# Fitting a Minibinder to a DUF1289 Protein

The site on this DUF1289 domain-containing protein from Pseudomonadota posed a mixed chemical problem. Its loops and helices presented positively charged arginines, hydrophobic side chains and exposed backbone, all of which a helical minibinder of 94 residues had to accommodate.

Target sequence: MDIPVALARRAAQVAAEGGFAADFDGVVTSPCISVCRMTADRSHCQGCFRTLEELRAWGKADAATRQAIWVKLLERAGVAHPAQVVSS

Starting binder sequence: SRREREFERFARNFADAIREVDPDAERAARLALAFLRRMRGRVSVAGASQALRRAYRRGELGEDLRRLIERRARRNQMDVGDAILHLFARALER

Backbone model:
Amino acid sequence: MDIPVALARRAAQVAAEGGFAADFDGVVTSPCISVCRMTADRSHCQGCFRTLEELRAWGKADAATRQAIWVKLLERAGVAHPAQVVSS
Amino acid sequence: SRREREFERFARNFADAIREVDPDAERAARLALAFLRRMRGRVSVAGASQALRRAYRRGELGEDLRRLIERRARRNQMDVGDAILHLFARALER
């Protein structure tokens, strides 16, 4: 598995579902791609690139917070954001 | 070994994370601890969430633990994999 490619495909799926729309109020789909292993230093997941703090926060996070986590994990992975929302 | 002691501490913290999120889930906590102890020496702490997710898909976690994970997923609007990762992350924080 090429992890950045798989993550990019997952992000594209979320975008296609409308999950990155600024007014989206549904369930933002998880970036999990079934790797589910942490790095050796436990700084982030090897597959979805979420940090432990982001993983802990995901459960109670609203759509906007989940979207913000997506932006950060894609930056860590070096993966372009498929919706690239330019809000400013 | 140091690695096995670290894994044992993680396993106990994972069971405690279950008790923290659901005080009535003692049986689920005990099932999780038992499962993780069986994986000691076979799986690192970094791989423990993956092992739990695979066991869930295979129906190998025991019913009370399965139901806890499914309740957590529903209540928090996340999939099962994320519910397991959430508990994993709580265990590492402790």

All structures and effects on binding came from computation, not experiment. Each mutant carried one swap in the binder and was compared with the parent, the best design up to that point.

## Helices 3 and 5 across the site

The first mutant had glutamate in place of Gly47, a helix 3 residue that grazed target Arg37. The swap was predicted to be harmless, and the parent stayed. Glu47 formed a salt bridge with Arg37, but binder Ser44 lost its hydrogen bond to that arginine, perhaps cancelling the gain.

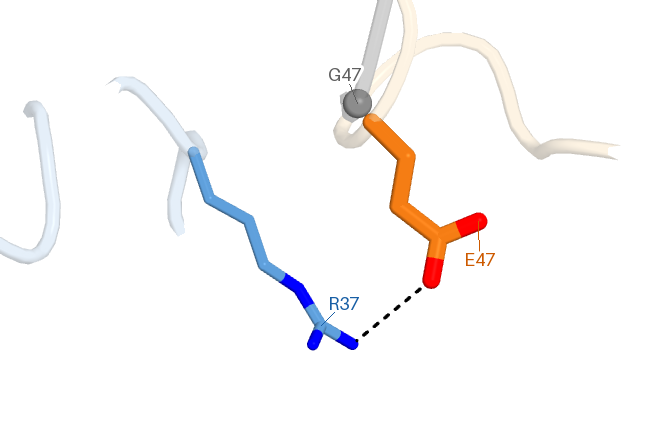
Glutamate (orange) in place of Gly47 (gray), with target Arg37 (blue). Each close-up shows one of several predicted models, with close polar atoms joined by dashes; the text goes by what most predictions agree on, which may be fewer bonds.

Serine in place of His86 removed a helix 5 ring that lay against target Arg56 and hydrogen-bonded to its backbone. By the model, binding was about as likely as before, and histidine was retained. Ser86 only brushed target Leu55, and the bond from binder Ser44 to target Arg37 disappeared. Histidine's contacts seemed to bring little net benefit.

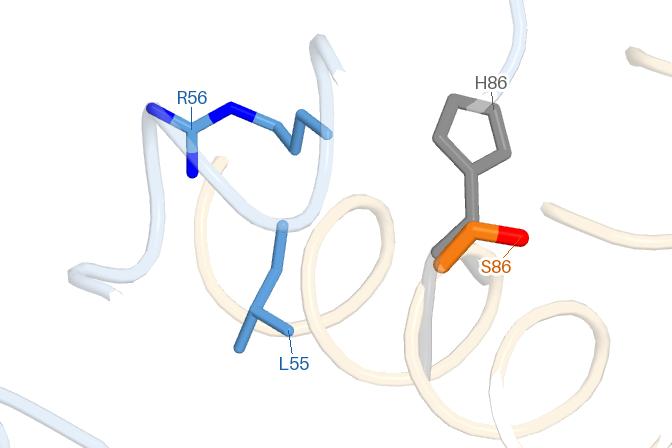
Serine in place of His86, with target Leu55 and Arg56.

Asparagine went in place of Ala46, which rested against target Met38 and shared a backbone hydrogen bond with it. This mutant was more likely to bind, by the model, and became the parent. Asn46 kept those contacts, leaned on target Arg42, and hydrogen-bonded to both Arg42 and the backbone of target Thr39. Its amide probably satisfied polar groups that a methyl could not.

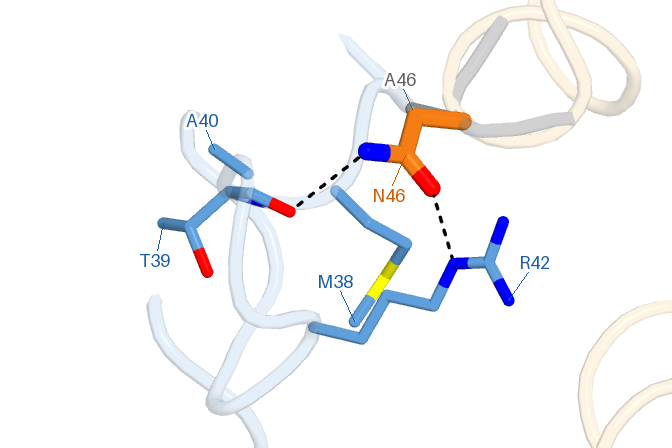
Asparagine in place of Ala46, with target Met38, Thr39, Ala40 and Arg42.

On helix 5, tyrosine was put in place of Asp82, which hydrogen-bonded to target Ser30 and formed a salt bridge with target Arg50. The swap was predicted to be very harmful and was dropped. No reliable bound arrangement emerged, so lost charge and added bulk were only plausible causes.

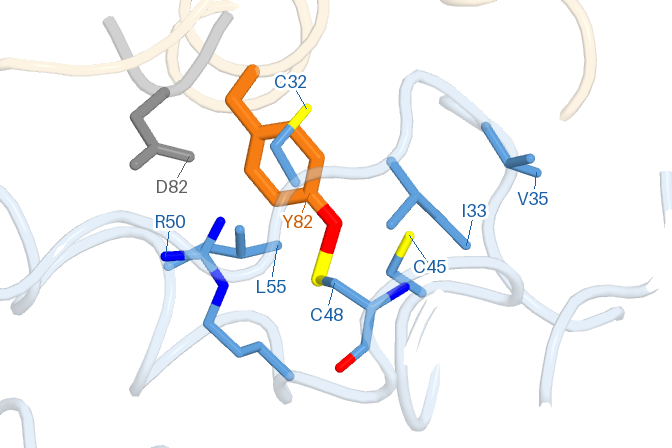
Tyrosine in place of Asp82, with target residues including Cys32, Arg50 and Leu55.

## The binder's loops and neighboring helices

Tyrosine in place of Asp79 altered a loop residue in faint contact with target Ser30. The model found binding no more or less likely, leaving the parent unchanged. The ring settled against target Thr29 and Ser30, but covering these small polar residues apparently earned little.

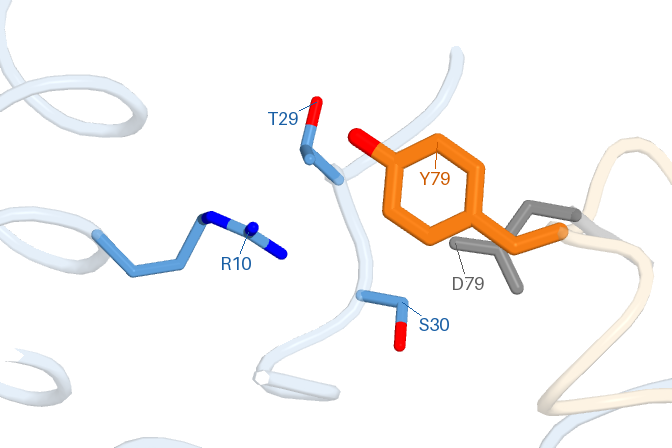
Tyrosine in place of Asp79, with target Arg10, Thr29 and Ser30.

Another mutant carried phenylalanine in place of Ser49, which just reached target Cys36 from helix 3. It was far less likely to bind, by the model, and was set aside. Its position on the target was uncertain; there may have been no room for a ring so near the target's loop.

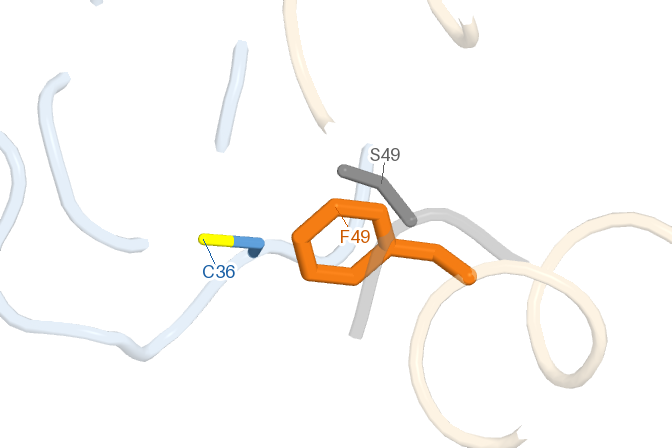
Phenylalanine in place of Ser49, with target Cys36.

Arginine was tried in place of Gly47, at the fringe of target Arg37. The predicted effect was neutral, and glycine stayed. Arg47 lay against Arg37 despite their like charges. Elsewhere, binder Ala89 shifted from target Arg56 to Leu55, while binder Arg90 met Arg56. With either charge tolerated, position 47 seemed to matter little.

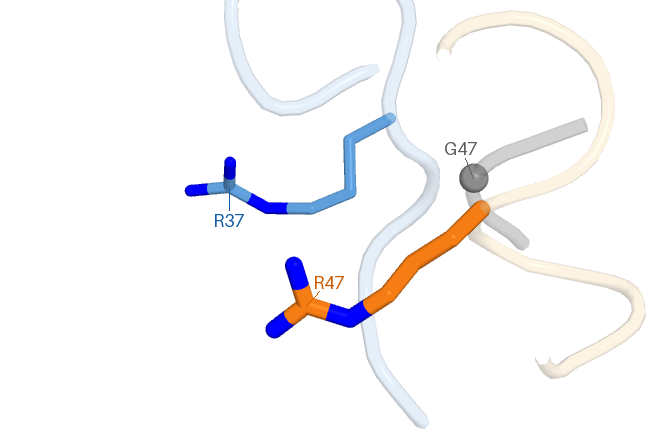
Arginine in place of Gly47, with target Arg37.

Threonine in place of Ser44 added a methyl to a loop residue that, in this parent, only skimmed target Arg37. Predicted to be harmless, the swap was not carried forward. Thr44 remained just as peripheral, which probably explained the indifference.

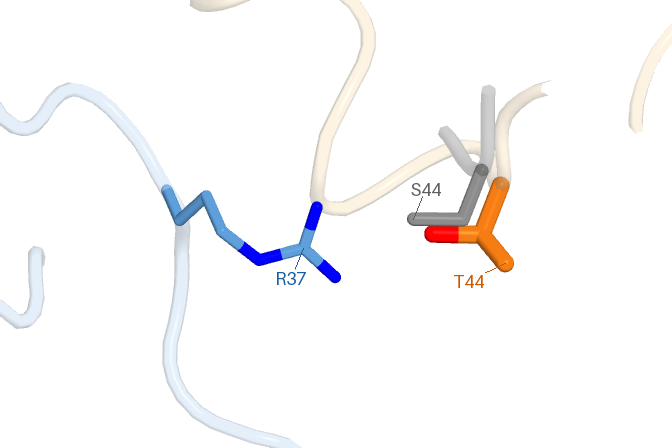
Threonine in place of Ser44, with target Arg37.

Methionine went in place of Leu85, a helix 5 residue nestled against target Cys36 and Leu55. By the model, the mutant was about as likely to bind as the parent, which was kept. Met85 held the same partners, suggesting that either hydrophobic side chain served. Binder Ser49 and Arg53 gained contact with Cys36, while binder Gln50 stopped pressing against it.

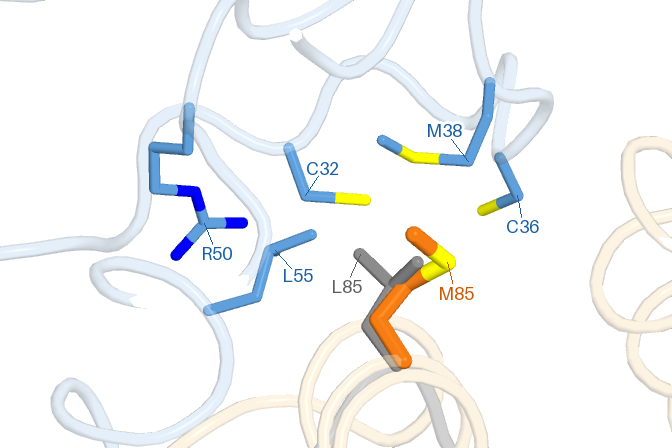
Methionine in place of Leu85, with target residues including Cys36, Met38 and Leu55.

Proline was put in place of Asp79, the loop residue that grazed target Ser30. This swap was predicted to be helpful and joined Asn46 in the parent. Pro79 sat against Ser30, while binder Ala89 reached target Leu52 and binder Arg90 reached target Arg56. Because tyrosine had also covered Ser30 without benefit, proline's advantage probably lay in stiffening the backbone ahead of helix 5.

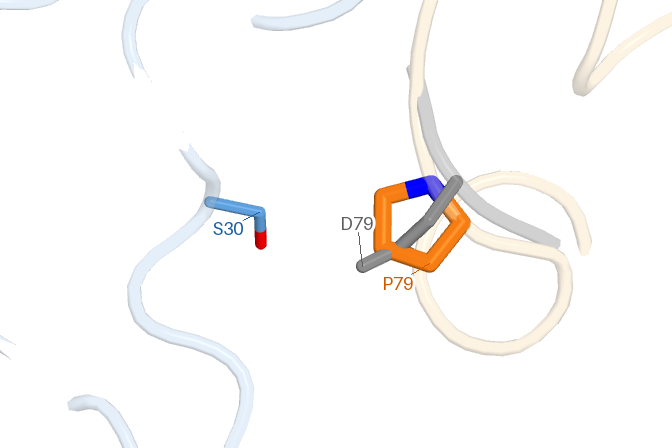
Proline in place of Asp79, with target Ser30.

## Around target Ser30 and Trp58

Glutamine in place of Asp82 changed a residue that now hydrogen-bonded to target Trp58 as well as Ser30, while still pairing with target Arg50. Binding became far less likely, by the model, and aspartate stayed. The complex could not be modelled with confidence, but a longer, neutral amide would be unable to preserve the salt bridge.

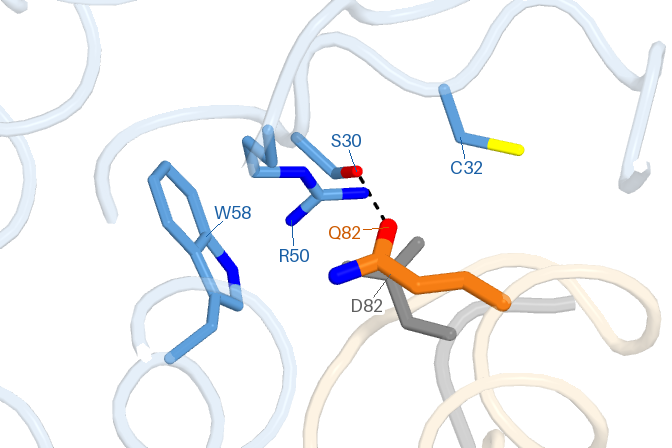
Glutamine in place of Asp82, with target Ser30, Cys32, Arg50 and Trp58.

Glutamate went in place of Met78, a loop residue lying across target Trp58 and Gly59. The swap was predicted to make little difference and was not adopted. Glu78 scarcely reached either partner, and binder Gln77, Asp82 and His86 lost hydrogen bonds to target Arg66, Trp58 and Arg56, respectively. The contacts did not explain this tolerance.

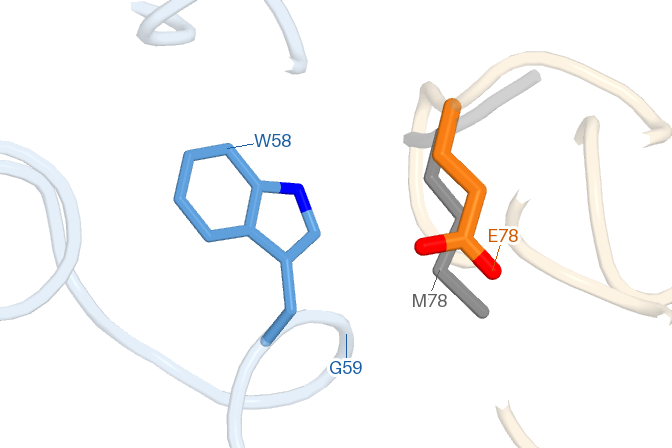
Glutamate in place of Met78, with target Trp58 and Gly59.

The next mutant had glycine in place of Gln77, which leaned on target Val27 and hydrogen-bonded through its backbone to target Arg66. Predicted to be harmful, the swap was rejected. Gly77 hardly met either residue, and binder Gln50, Asp82 and Arg90 also lost contacts. Removing the side chain may have both uncovered Val27 and loosened the loop.

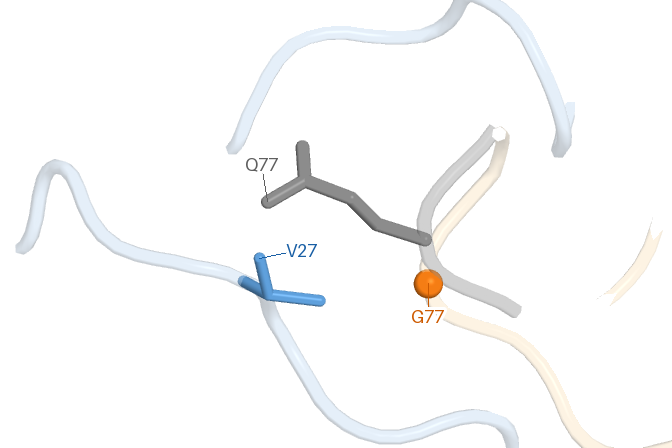
Glycine in place of Gln77, with target Val27.

Tyrosine in place of Asp82 was then tried in the Pro79 parent, where aspartate engaged target Ser30, Arg50 and Trp58. The model again made binding much less likely, and the parent stood. No trustworthy complex resulted, suggesting that the proline could not compensate for losing the carboxylate.

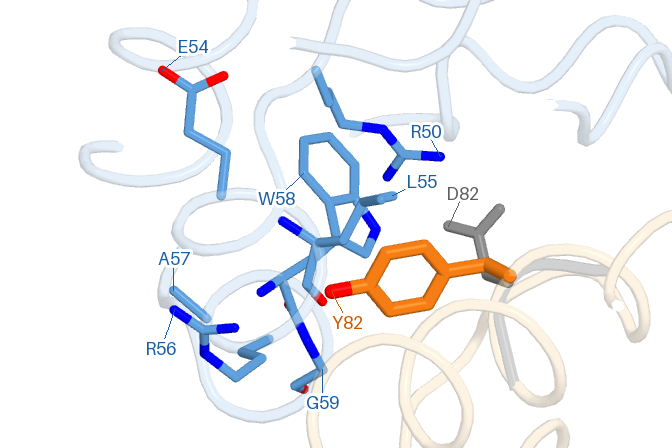
Tyrosine in place of Asp82, overlaid on the earlier design's pose, with target residues including Arg50, Leu55 and Trp58.

Threonine in place of Asp82 offered those same target partners a small side chain with a hydroxyl. It was predicted to be severely harmful and was discarded, with the binder's placement unresolved. Since small, medium and large neutral replacements all fared badly, aspartate's charge and geometry were a likelier explanation than size alone.

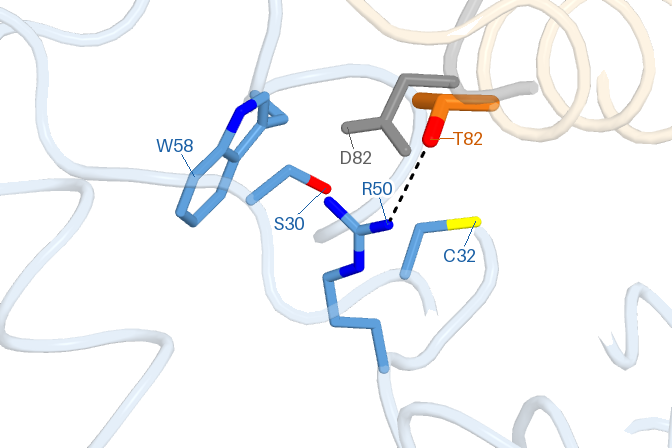
Threonine in place of Asp82, with target Ser30, Cys32, Arg50 and Trp58.

## Helix 5 along target Leu52 and Arg56

Leucine went in place of Ala89, which fitted against target Leu52 and Arg56 and hydrogen-bonded to the latter through its backbone. The mutant was less likely to bind, by the model, so alanine remained. Leu89 added contact with target Leu55, but distant contacts rearranged: binder Val45, Gln50 and Asn76 lost their packing against target Arg42, Cys36 and Gly59, respectively. The larger side chain may have shifted the whole binder.

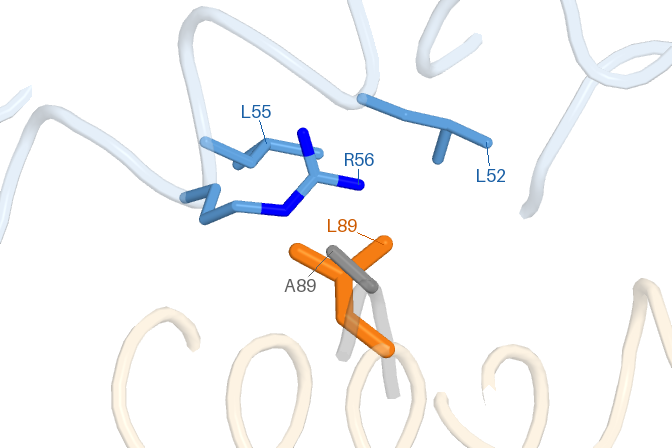
Leucine in place of Ala89, with target Leu52, Leu55 and Arg56.

Leucine was also put in place of Glu93, which lay along target Arg56 and formed a salt bridge with it. The swap was predicted to be helpful, giving a new parent. Leu93 touched target Leu52, Glu53 and Arg56, while binder Ala89 traded its hydrogen bond for contact with target Leu55. Exposed salt bridges compete with water, so broader nonpolar contact was probably worth more here.

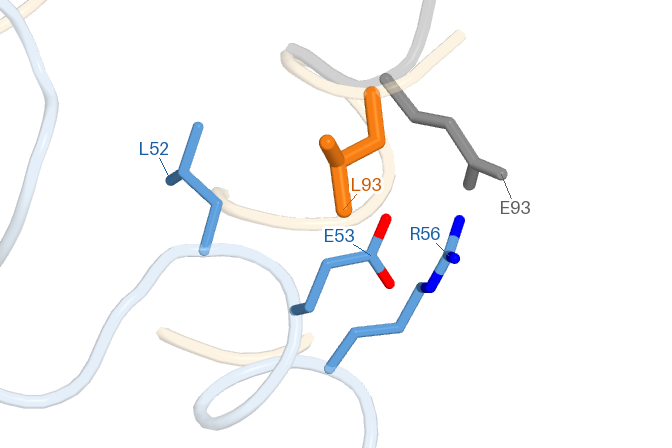
Leucine in place of Glu93, with target Leu52, Glu53 and Arg56.

In the Leu93 parent, serine went in place of His86, which still rested on target Arg56 and bonded to its backbone. By the model, binding became more likely, and the swap was kept. Ser86 made only glancing contact with target Leu55 and Arg56, which did not account for the gain. As this swap had been neutral earlier, its value apparently depended on the intervening changes.

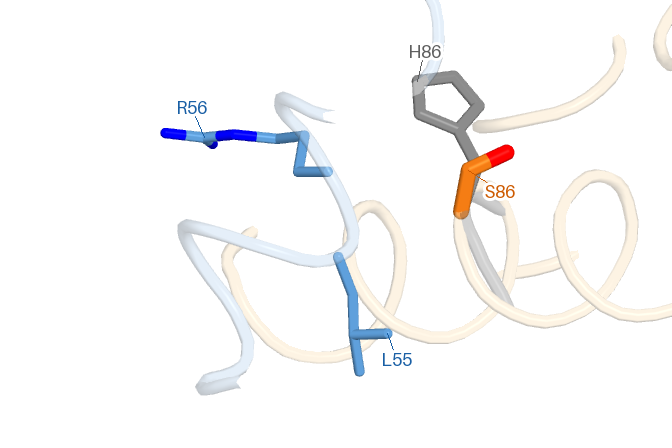
Serine in place of His86, with target Leu55 and Arg56.

## The whole interface

The best design combined Asn46, Pro79, Ser86 and Leu93. By the model, it was far more likely to bind than the start, and its interface was predicted with confidence.

Final binder sequence: SRREREFERFARNFADAIREVDPDAERAARLALAFLRRMRGRVSVNGASQALRRAYRRGELGEDLRRLIERRARRNQMPVGDAILSLFARALLR

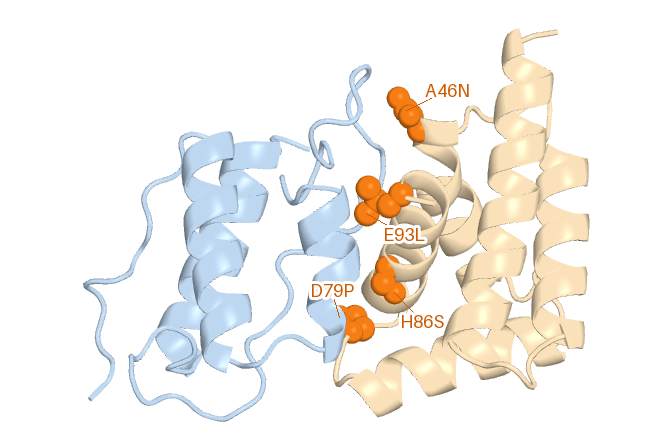
The final complex, with the target pale blue, the binder pale orange and side chains that differ from the start as orange spheres.

Above all, the predictions favored a short, negatively charged side chain at binder position 82, facing target Ser30, Arg50 and Trp58. They also favored an amide at 46 for target Thr39 and Arg42, proline at 79, glutamine over glycine at 77, and hydrophobic leucine at 93 beside target Leu52. Serine was preferred at 86 only once the other swaps were present. Position 85 accepted leucine or methionine, while 44, 47 and 78 tolerated what was tried. The changes to avoid, by the model, were neutral replacements for Asp82, glycine at 77, and bulky side chains in place of the small Ser49 and Ala89.